Side-chain variants of a minibinder against a Bacteroidales HEPN domain protein

The target was a HEPN domain-containing protein from Bacteroidales, possibly a single domain of it, with this sequence: MPLSIEEKKSIIAYRIQKADSVFIEASDNATMNHWNLVANRLYYAVFHMASALLIDKGFTSKTHSGVICLLGQEFATKGLLDKDEMRLVSRLQNMRHAGDYDDMFDWAEEDVKPLFNRTELLIKKMKSLLSLVE

Its largely helical binding site was paired with this 69-residue starting minibinder: SMTPEELAEKLFEQLQKMVESGDGDLEEVIKTFKKVVKVMVESDDDEFADKFGGQFMKYILYILDQLEQ

The predicted pose of the binder on its target:
């Protein structure tokens, strides 16, 4: 059964709230020099925002990689996101994968701090691409 | 018959040949890339989808570079 417009709007709003909440947590952890957690929080903020965009366009995916694949195909190849924005997504995804598979691996400030402002700008860009938000 | 993994490997192999040899123009690369995306998105196997994510990102970035020229 396809989702109603009101159901889509509710799910999108929830995903945006999650993205904003997680990004605030990334900010807090950056002030405390918890850079490994900052990297994790930046990835999930982008992931929630990408999920919102996909729902807005009528797409779904069962996996994290599927969400990122659809973001590339439905936004980046159509000129809605540029290659530097997609490189940022790729970097955050790789950092999340490395963190998940190696409990002894920690990202340092020099790995993560340069990505912080770029991620904030990317989230704002993705919000501007939504069509179902009033 | 061909498994989703075998199909993905074949499609990535086609992409590699097009890019390296110049046999395919950009539209053919994009067309083949869309088939890869379909295979990746239709999978509900996290291990399968994660296995090919890096190759996917390589080709999306290639396509974006070509679109700037």
């Amino acid at each position: 059964m396809p989702l109603s417009i009101e159901e889509k709007k509710s799910i999108i709003a929830y995903r945006i709230q999650k993205a904003d909440s997680v990004f605030i947590e990334a900010s807090d952890n950056a002030t405390m020099n918890h850079w490994n957690l900052v990297a994790n929080r930046l990835y999930y903020a982008v992931f929630h925002m990408a999920s919102a965009l996909l729902i807005d366009k009528g797409f779904t995916s069962k996996t994290h990689s599927g969400v990122i694949c659809l973001l590339g195909q439905e936004f980046a190849t159509k000129g809605l996101l540029d290659k530097d924005e997609m490189r940022l997504v790729s970097r955050l995804q790789n950092m999340r994968h490395a963190g998940d598979y190696d409990d002894m691996f920690d990202w340092a400030e020099e790995d993560v701090k340069p990505l912080f402002n770029r991620t904030e700008l990317l989230i704002k860009k993705m919000k501007s691409l939504l069509s179902l938000v009033e | 018959s061909m498994t989703p993994e075998e199909l993905a490997e074949k499609l990535f192999e086609q992409l590699q040949k097009m890019v390296e040899s110049g046999d395919g123009d950009l539209e053919e690369v994009i067309k083949t890339f869309k088939k890869v995306v379909k295979v990746m998105v239709e999978s509900d196997d996290d291990e399968f989808a994660d296995k090919f994510g890096g190759q996917f990102m390589k080709y999306i970035l290639y396509i974006l570079d070509q679109l700037e020229q």

The site ran from a loop carrying K62 and T63, along the helical stretch from H64 to T77, to further helical residues between K83 and Y101. All structures here came from modelling, and all binding effects were predicted from them rather than measured.

The starting design served as the first lead. Its second helix and the following loop lay against target K62, C69, L70 and Q73, while its third helix supplied the other contacts. Each design was built on the current lead and compared with it.

D44E left predicted binding about the same. The aspartate in the binder's loop rested against target K62, and the longer glutamate kept that contact while adding a salt bridge. The charge pair brought no clear benefit, so D44 stayed.

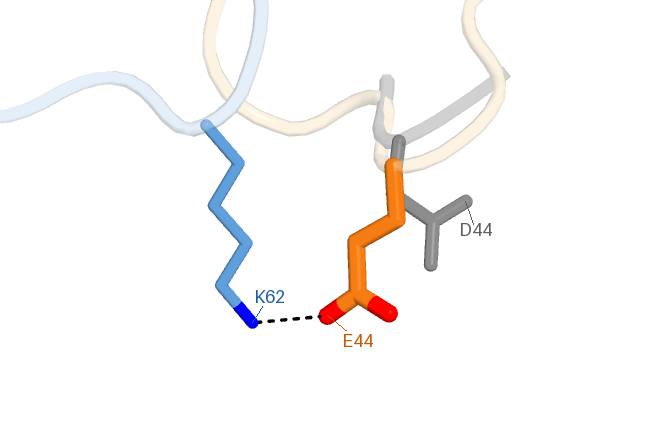
D44E beside target K62, with the old side chain in gray, the new one in orange and target residues in blue. These views use one predicted model apiece and draw its polar contacts as dashes; only those that persist from model to model count as bonds in the text.

The predicted effect of D65V was neutral. On the binder's third helix, D65 had formed a salt bridge with target K83, whereas valine only grazed the lysine. Binder E68 also paired with K83, which may have made this bridge dispensable.

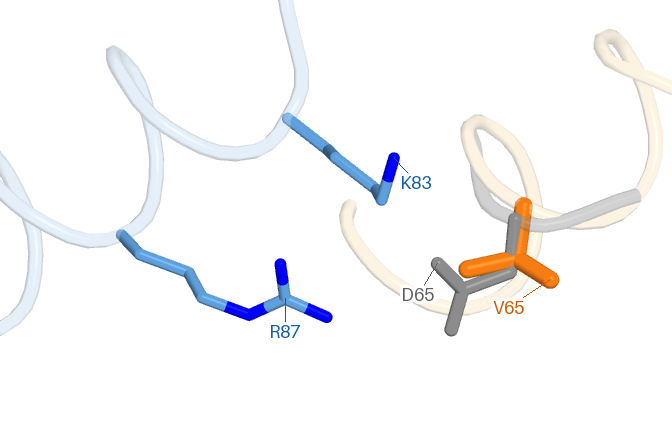
D65V with target K83 and R87.

I60D was predicted to destabilize the complex severely. Binder I60, in the third helix, sat against target G72, and the aspartate variant could not be placed reliably. Glycine leaves room for a hydrophobic partner to approach the helix backbone, and burying a charge there was probably costly.

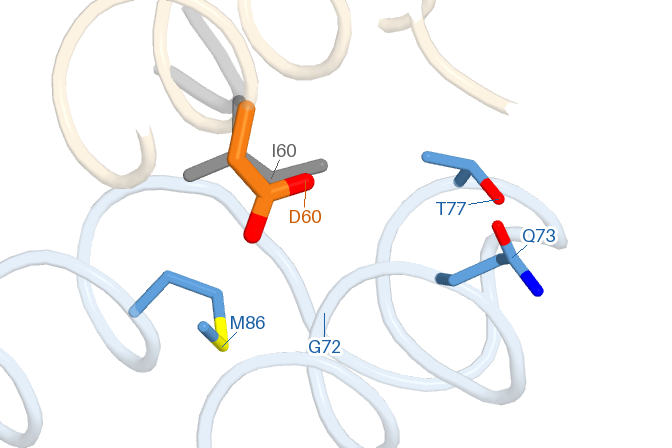
I60D laid onto the earlier design's pose, with target G72, Q73, T77 and M86.

E68K came out level with the current lead by the score. The charge reversal near the binder's C terminus removed a salt bridge to target K83, and the lysine found no lasting partner. Elsewhere, binder D50 gained a hydrogen bond to target Y101. The mutation was not kept.

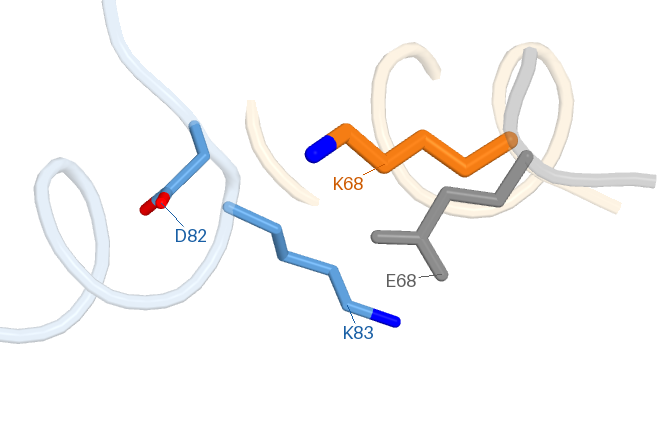
E68K near target D82 and K83.

D46S made no appreciable difference in silico. At the start of the binder's third helix, D46 had leaned on target T63, which the smaller serine hardly reached. That packing alone seemed to contribute little.

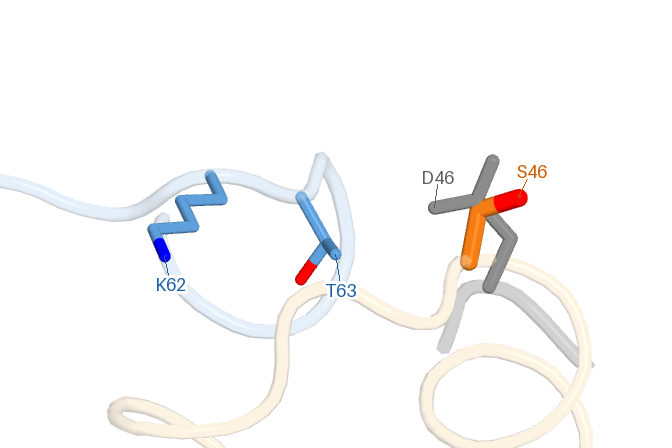
D46S beside target K62 and T63.

L64P gave a far poorer predicted binder. The leucine had nestled among target A76, K83 and M86, and with proline no dependable binding arrangement emerged. Proline lacks the backbone NH needed for helical hydrogen bonding, so it likely distorted the third helix as well as removing hydrophobic contact.

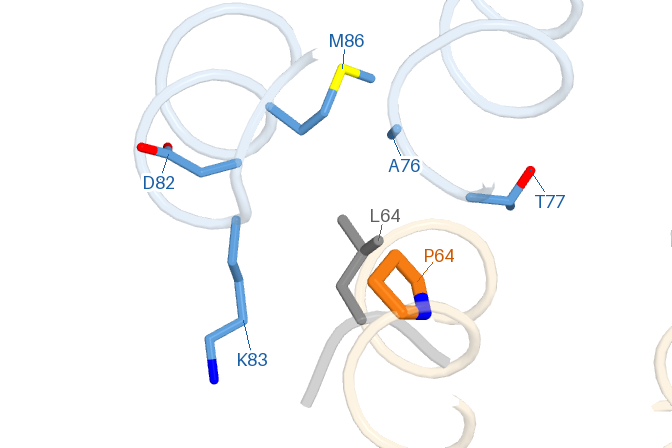
L64P with target A76, T77, D82, K83 and M86.

G53I outperformed the current lead by a wide margin in silico. The glycine in the binder's third helix had made no stable contact, whereas isoleucine reached target S65, I68 and Q93. Binder F56 also picked up target I68, and binder M57 added target V89 and Q93. The branched hydrocarbon probably filled a gap, and replacing glycine may also have steadied the helix. This design became the current lead.

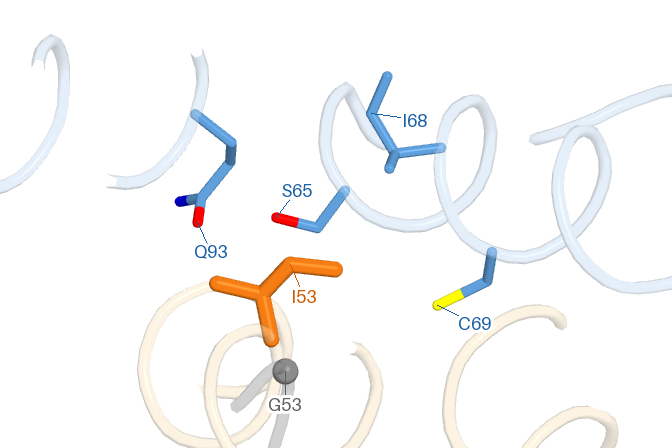
G53I among target S65, I68, C69 and Q93.

Adding V41A to the G53I lead had essentially no predicted effect. Like valine, alanine at this second-helix position touched target L70, and it also made a backbone hydrogen bond to target S61. Binder V37 gained contact with target C69, but binder D46 lost the hydrogen bond it made in the lead to the backbone of target H64. These shifts may have offset each other, and V41 stayed.

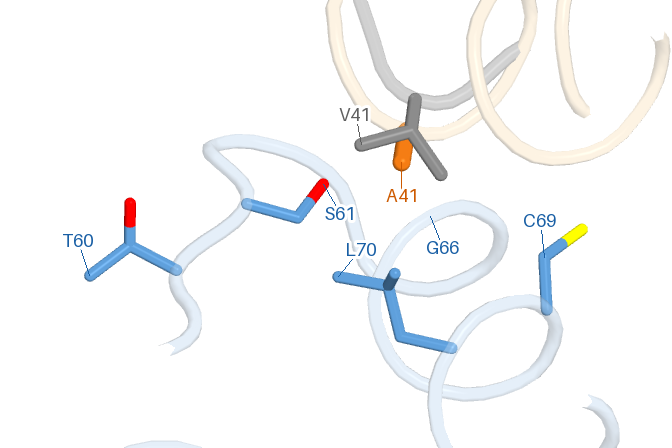
V41A with target T60, S61, G66, C69 and L70.

I60L was neither superior nor inferior by the score. Leucine still covered target G72 and also reached M86, while binder I53 lost target Q93 and binder M57 lost target V89 and Q93. Set beside I60D, this suggested that hydrophobic character mattered more here than exact branching.

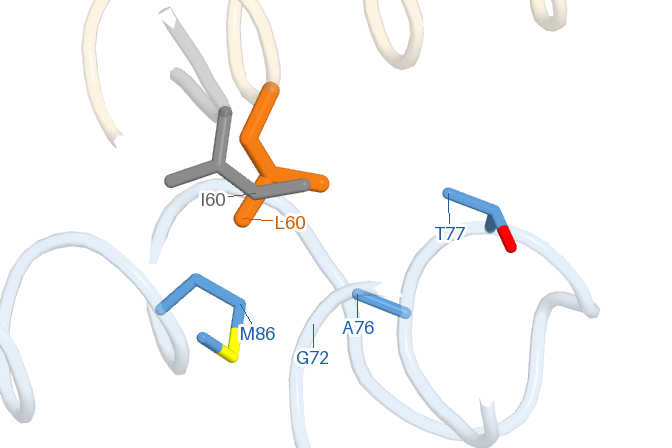
I60L against target G72, A76, T77 and M86.

For D46L, the predicted effect was strongly negative. In the current lead, D46 touched target T63 and hydrogen-bonded to the backbone of target H64, and the leucine variant had no trustworthy placement. A leucine side chain cannot make that bond. Since serine had been tolerated, although before G53I, the spot seemed to suit small polar residues.

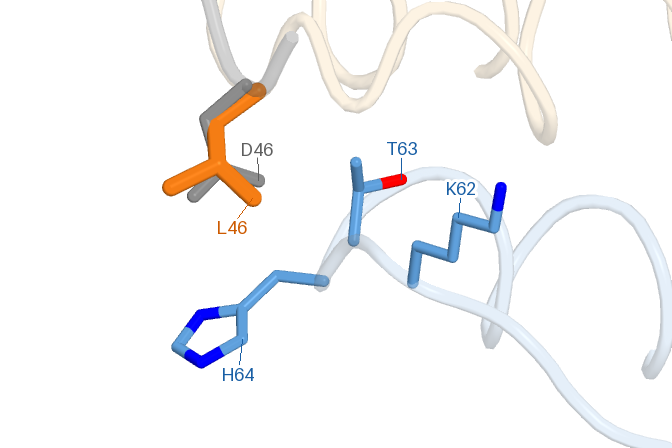
D46L overlaid on the earlier design's pose, with target K62, T63 and H64.

D50S underperformed heavily in silico. From the binder's third helix, D50 had made a hydrogen bond to target S65 and a salt bridge to target R96. With serine, the binding geometry was uncertain. Being shorter and uncharged, it presumably could not serve both partners.

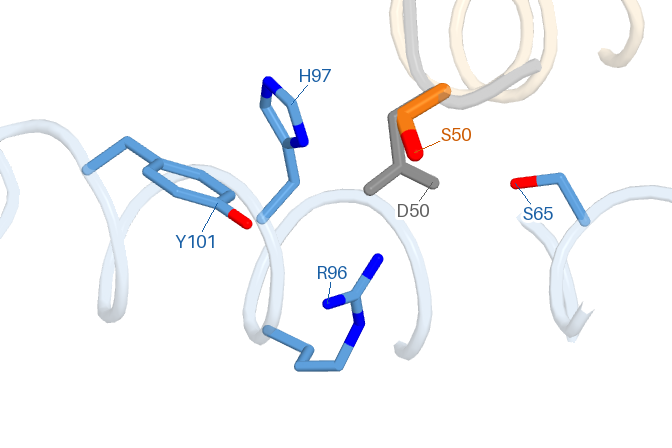
D50S placed on the earlier design's pose, with target S65, R96, H97 and Y101.

I53Q was inferior to the current lead by the score. Glutamine stayed against target Q93 and hydrogen-bonded to it, but gave up isoleucine's packing with target S65 and I68. Binder D46 lost its bond to target H64 and binder M57 lost target Q93, although binder L67 gained target T77. The new polar contact apparently did not repay the lost packing.

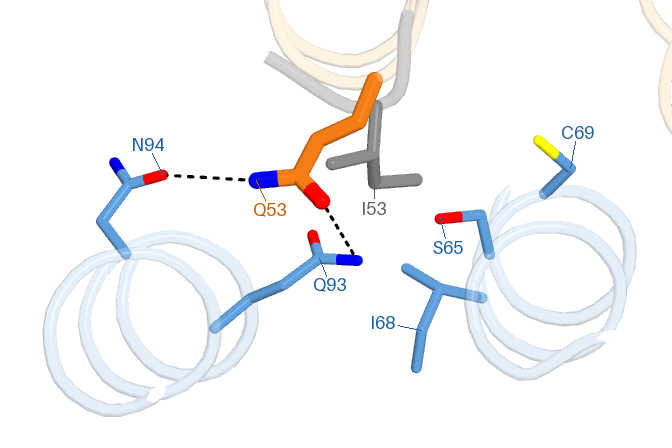
I53Q among target S65, I68, C69, Q93 and N94.

E68L was predicted to destabilize the complex greatly. Binder E68 had both lain against target K83 and formed a salt bridge with it, and the leucine variant could not be positioned with confidence. Losing the bridge was an incomplete explanation, because E68K had been neutral in the starting design. A hydrophobic residue may have been unsuitable at this helix end, or the position may have mattered more after G53I.

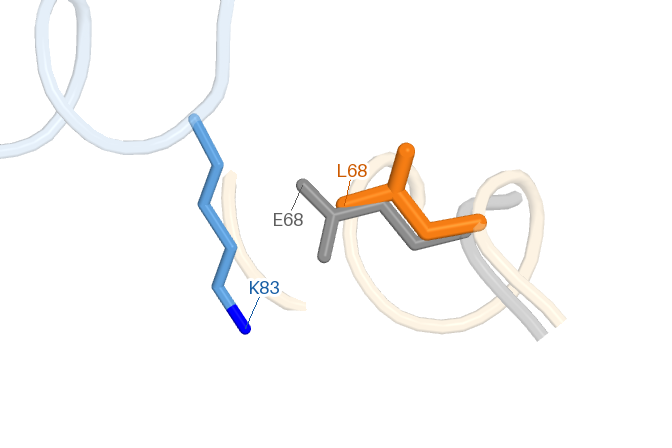
E68L beside target K83.

F56I yielded a comparable predicted binder. The ring on the third helix had contacted target I68 and C69, while isoleucine contacted S65 and C69. Binder V37, M40 and I53 gained target C69, S65 and H64, respectively, but binder D50 lost its hydrogen bond to target S65 and binder M57 lost target Q93. The ring appeared replaceable, though the lead kept it.

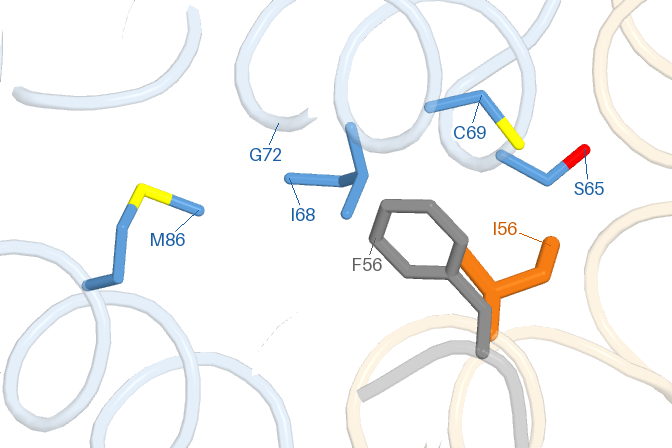
F56I with target S65, I68, C69, G72 and M86.

With V37T, the predicted stability of the complex hardly moved. Threonine preserved valine's contact from the second helix to target Q73, adding a hydrogen bond to it and packing against target C69. Binder I60 gained target T77, while binder F56 lost target I68 and binder M57 lost target Q93. The similarly shaped polar residue was tolerated but not carried forward.

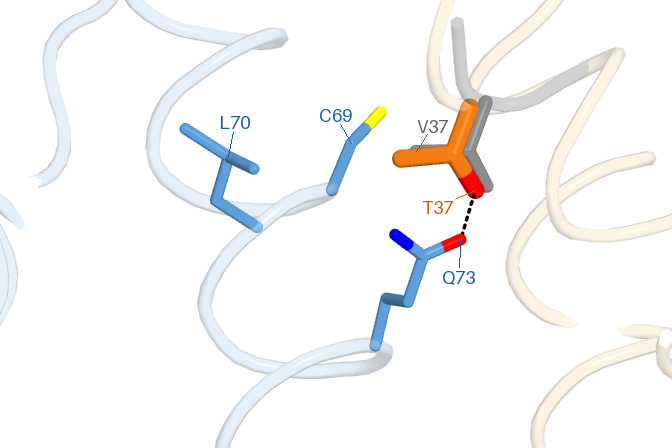
V37T next to target C69, L70 and Q73.

I53Y produced a poorer predicted binder. Tyrosine touched target S65, I68 and Q93, just as isoleucine had. However, binder M57 lost target M86 and V89, and binder D46 lost its bond to target H64, while binder V37 gained target C69. The bulky ring may have fitted only at its neighbors' expense.

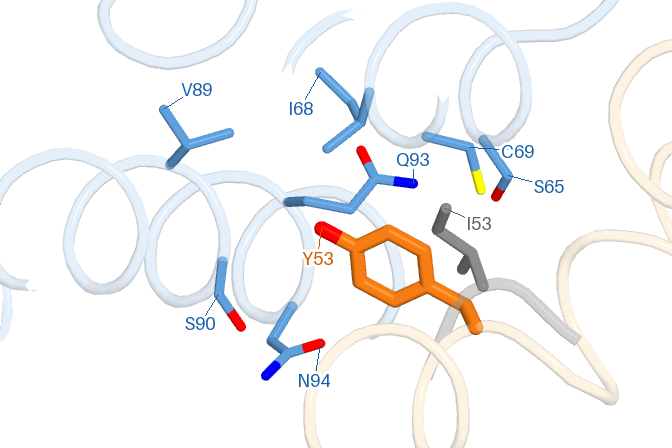
I53Y among target S65, I68, C69, V89, S90, Q93 and N94.

S43T had a positive predicted effect and became the current lead. In the binder's loop, serine and threonine alike only brushed target K62 and T63. Binder F56 lost its packing with target I68, as did binder D65 with target K83, so the contacts did not explain the gain. The branched threonine might have restricted the loop's conformation.

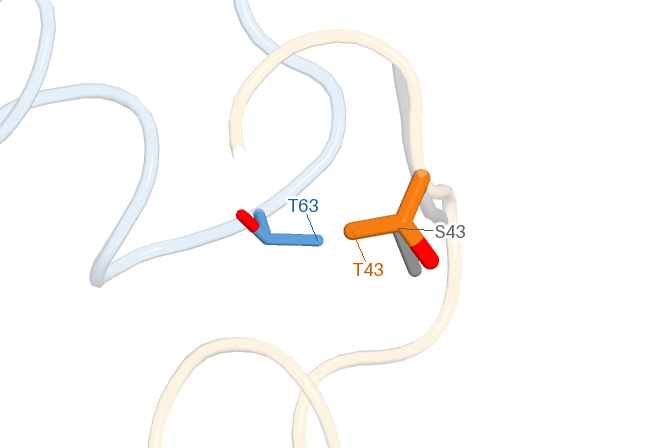
S43T near target T63.

The best design overall was G53I+S43T, a far better predicted binder than the start, with a confidently modelled interface and this sequence: SMTPEELAEKLFEQLQKMVESGDGDLEEVIKTFKKVVKVMVETDDDEFADKFIGQFMKYILYILDQLEQ

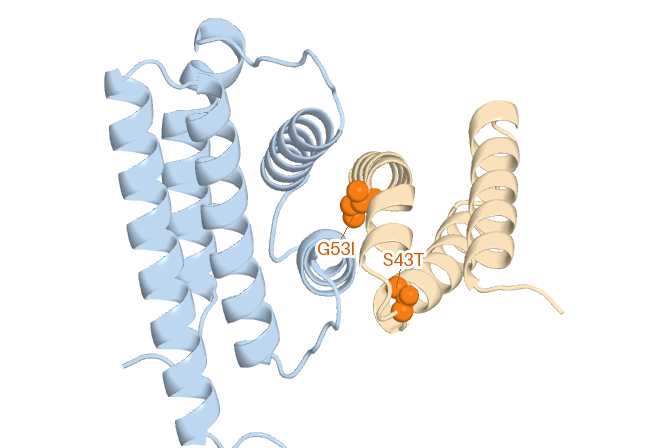
The whole final complex, with the target in pale blue, the binder in pale orange and side chains that differ from the start as orange spheres.

For this target, the predictions favored an unbroken binder helix with a hydrophobic face. Binder I53 fitted against target S65, I68 and Q93, where isoleucine was preferred to glycine, glutamine and tyrosine. Position 60 suited isoleucine or leucine over target G72, and binder L64 sat among target A76, T77, K83 and M86. Binder M57 and L61 completed that face but were never varied.

Around this face, the predictions favored polar binder residues: aspartate at 50 for target S65, R96 and Y101, a small polar side chain at 46, threonine at 43 and probably a charged residue at 68. Binder positions 37, 41, 44, 56 and 65 each accepted the one alternative tried. The changes to avoid, by prediction, were aspartate at 60, proline at 64, serine at 50 and leucine at either 46 or 68.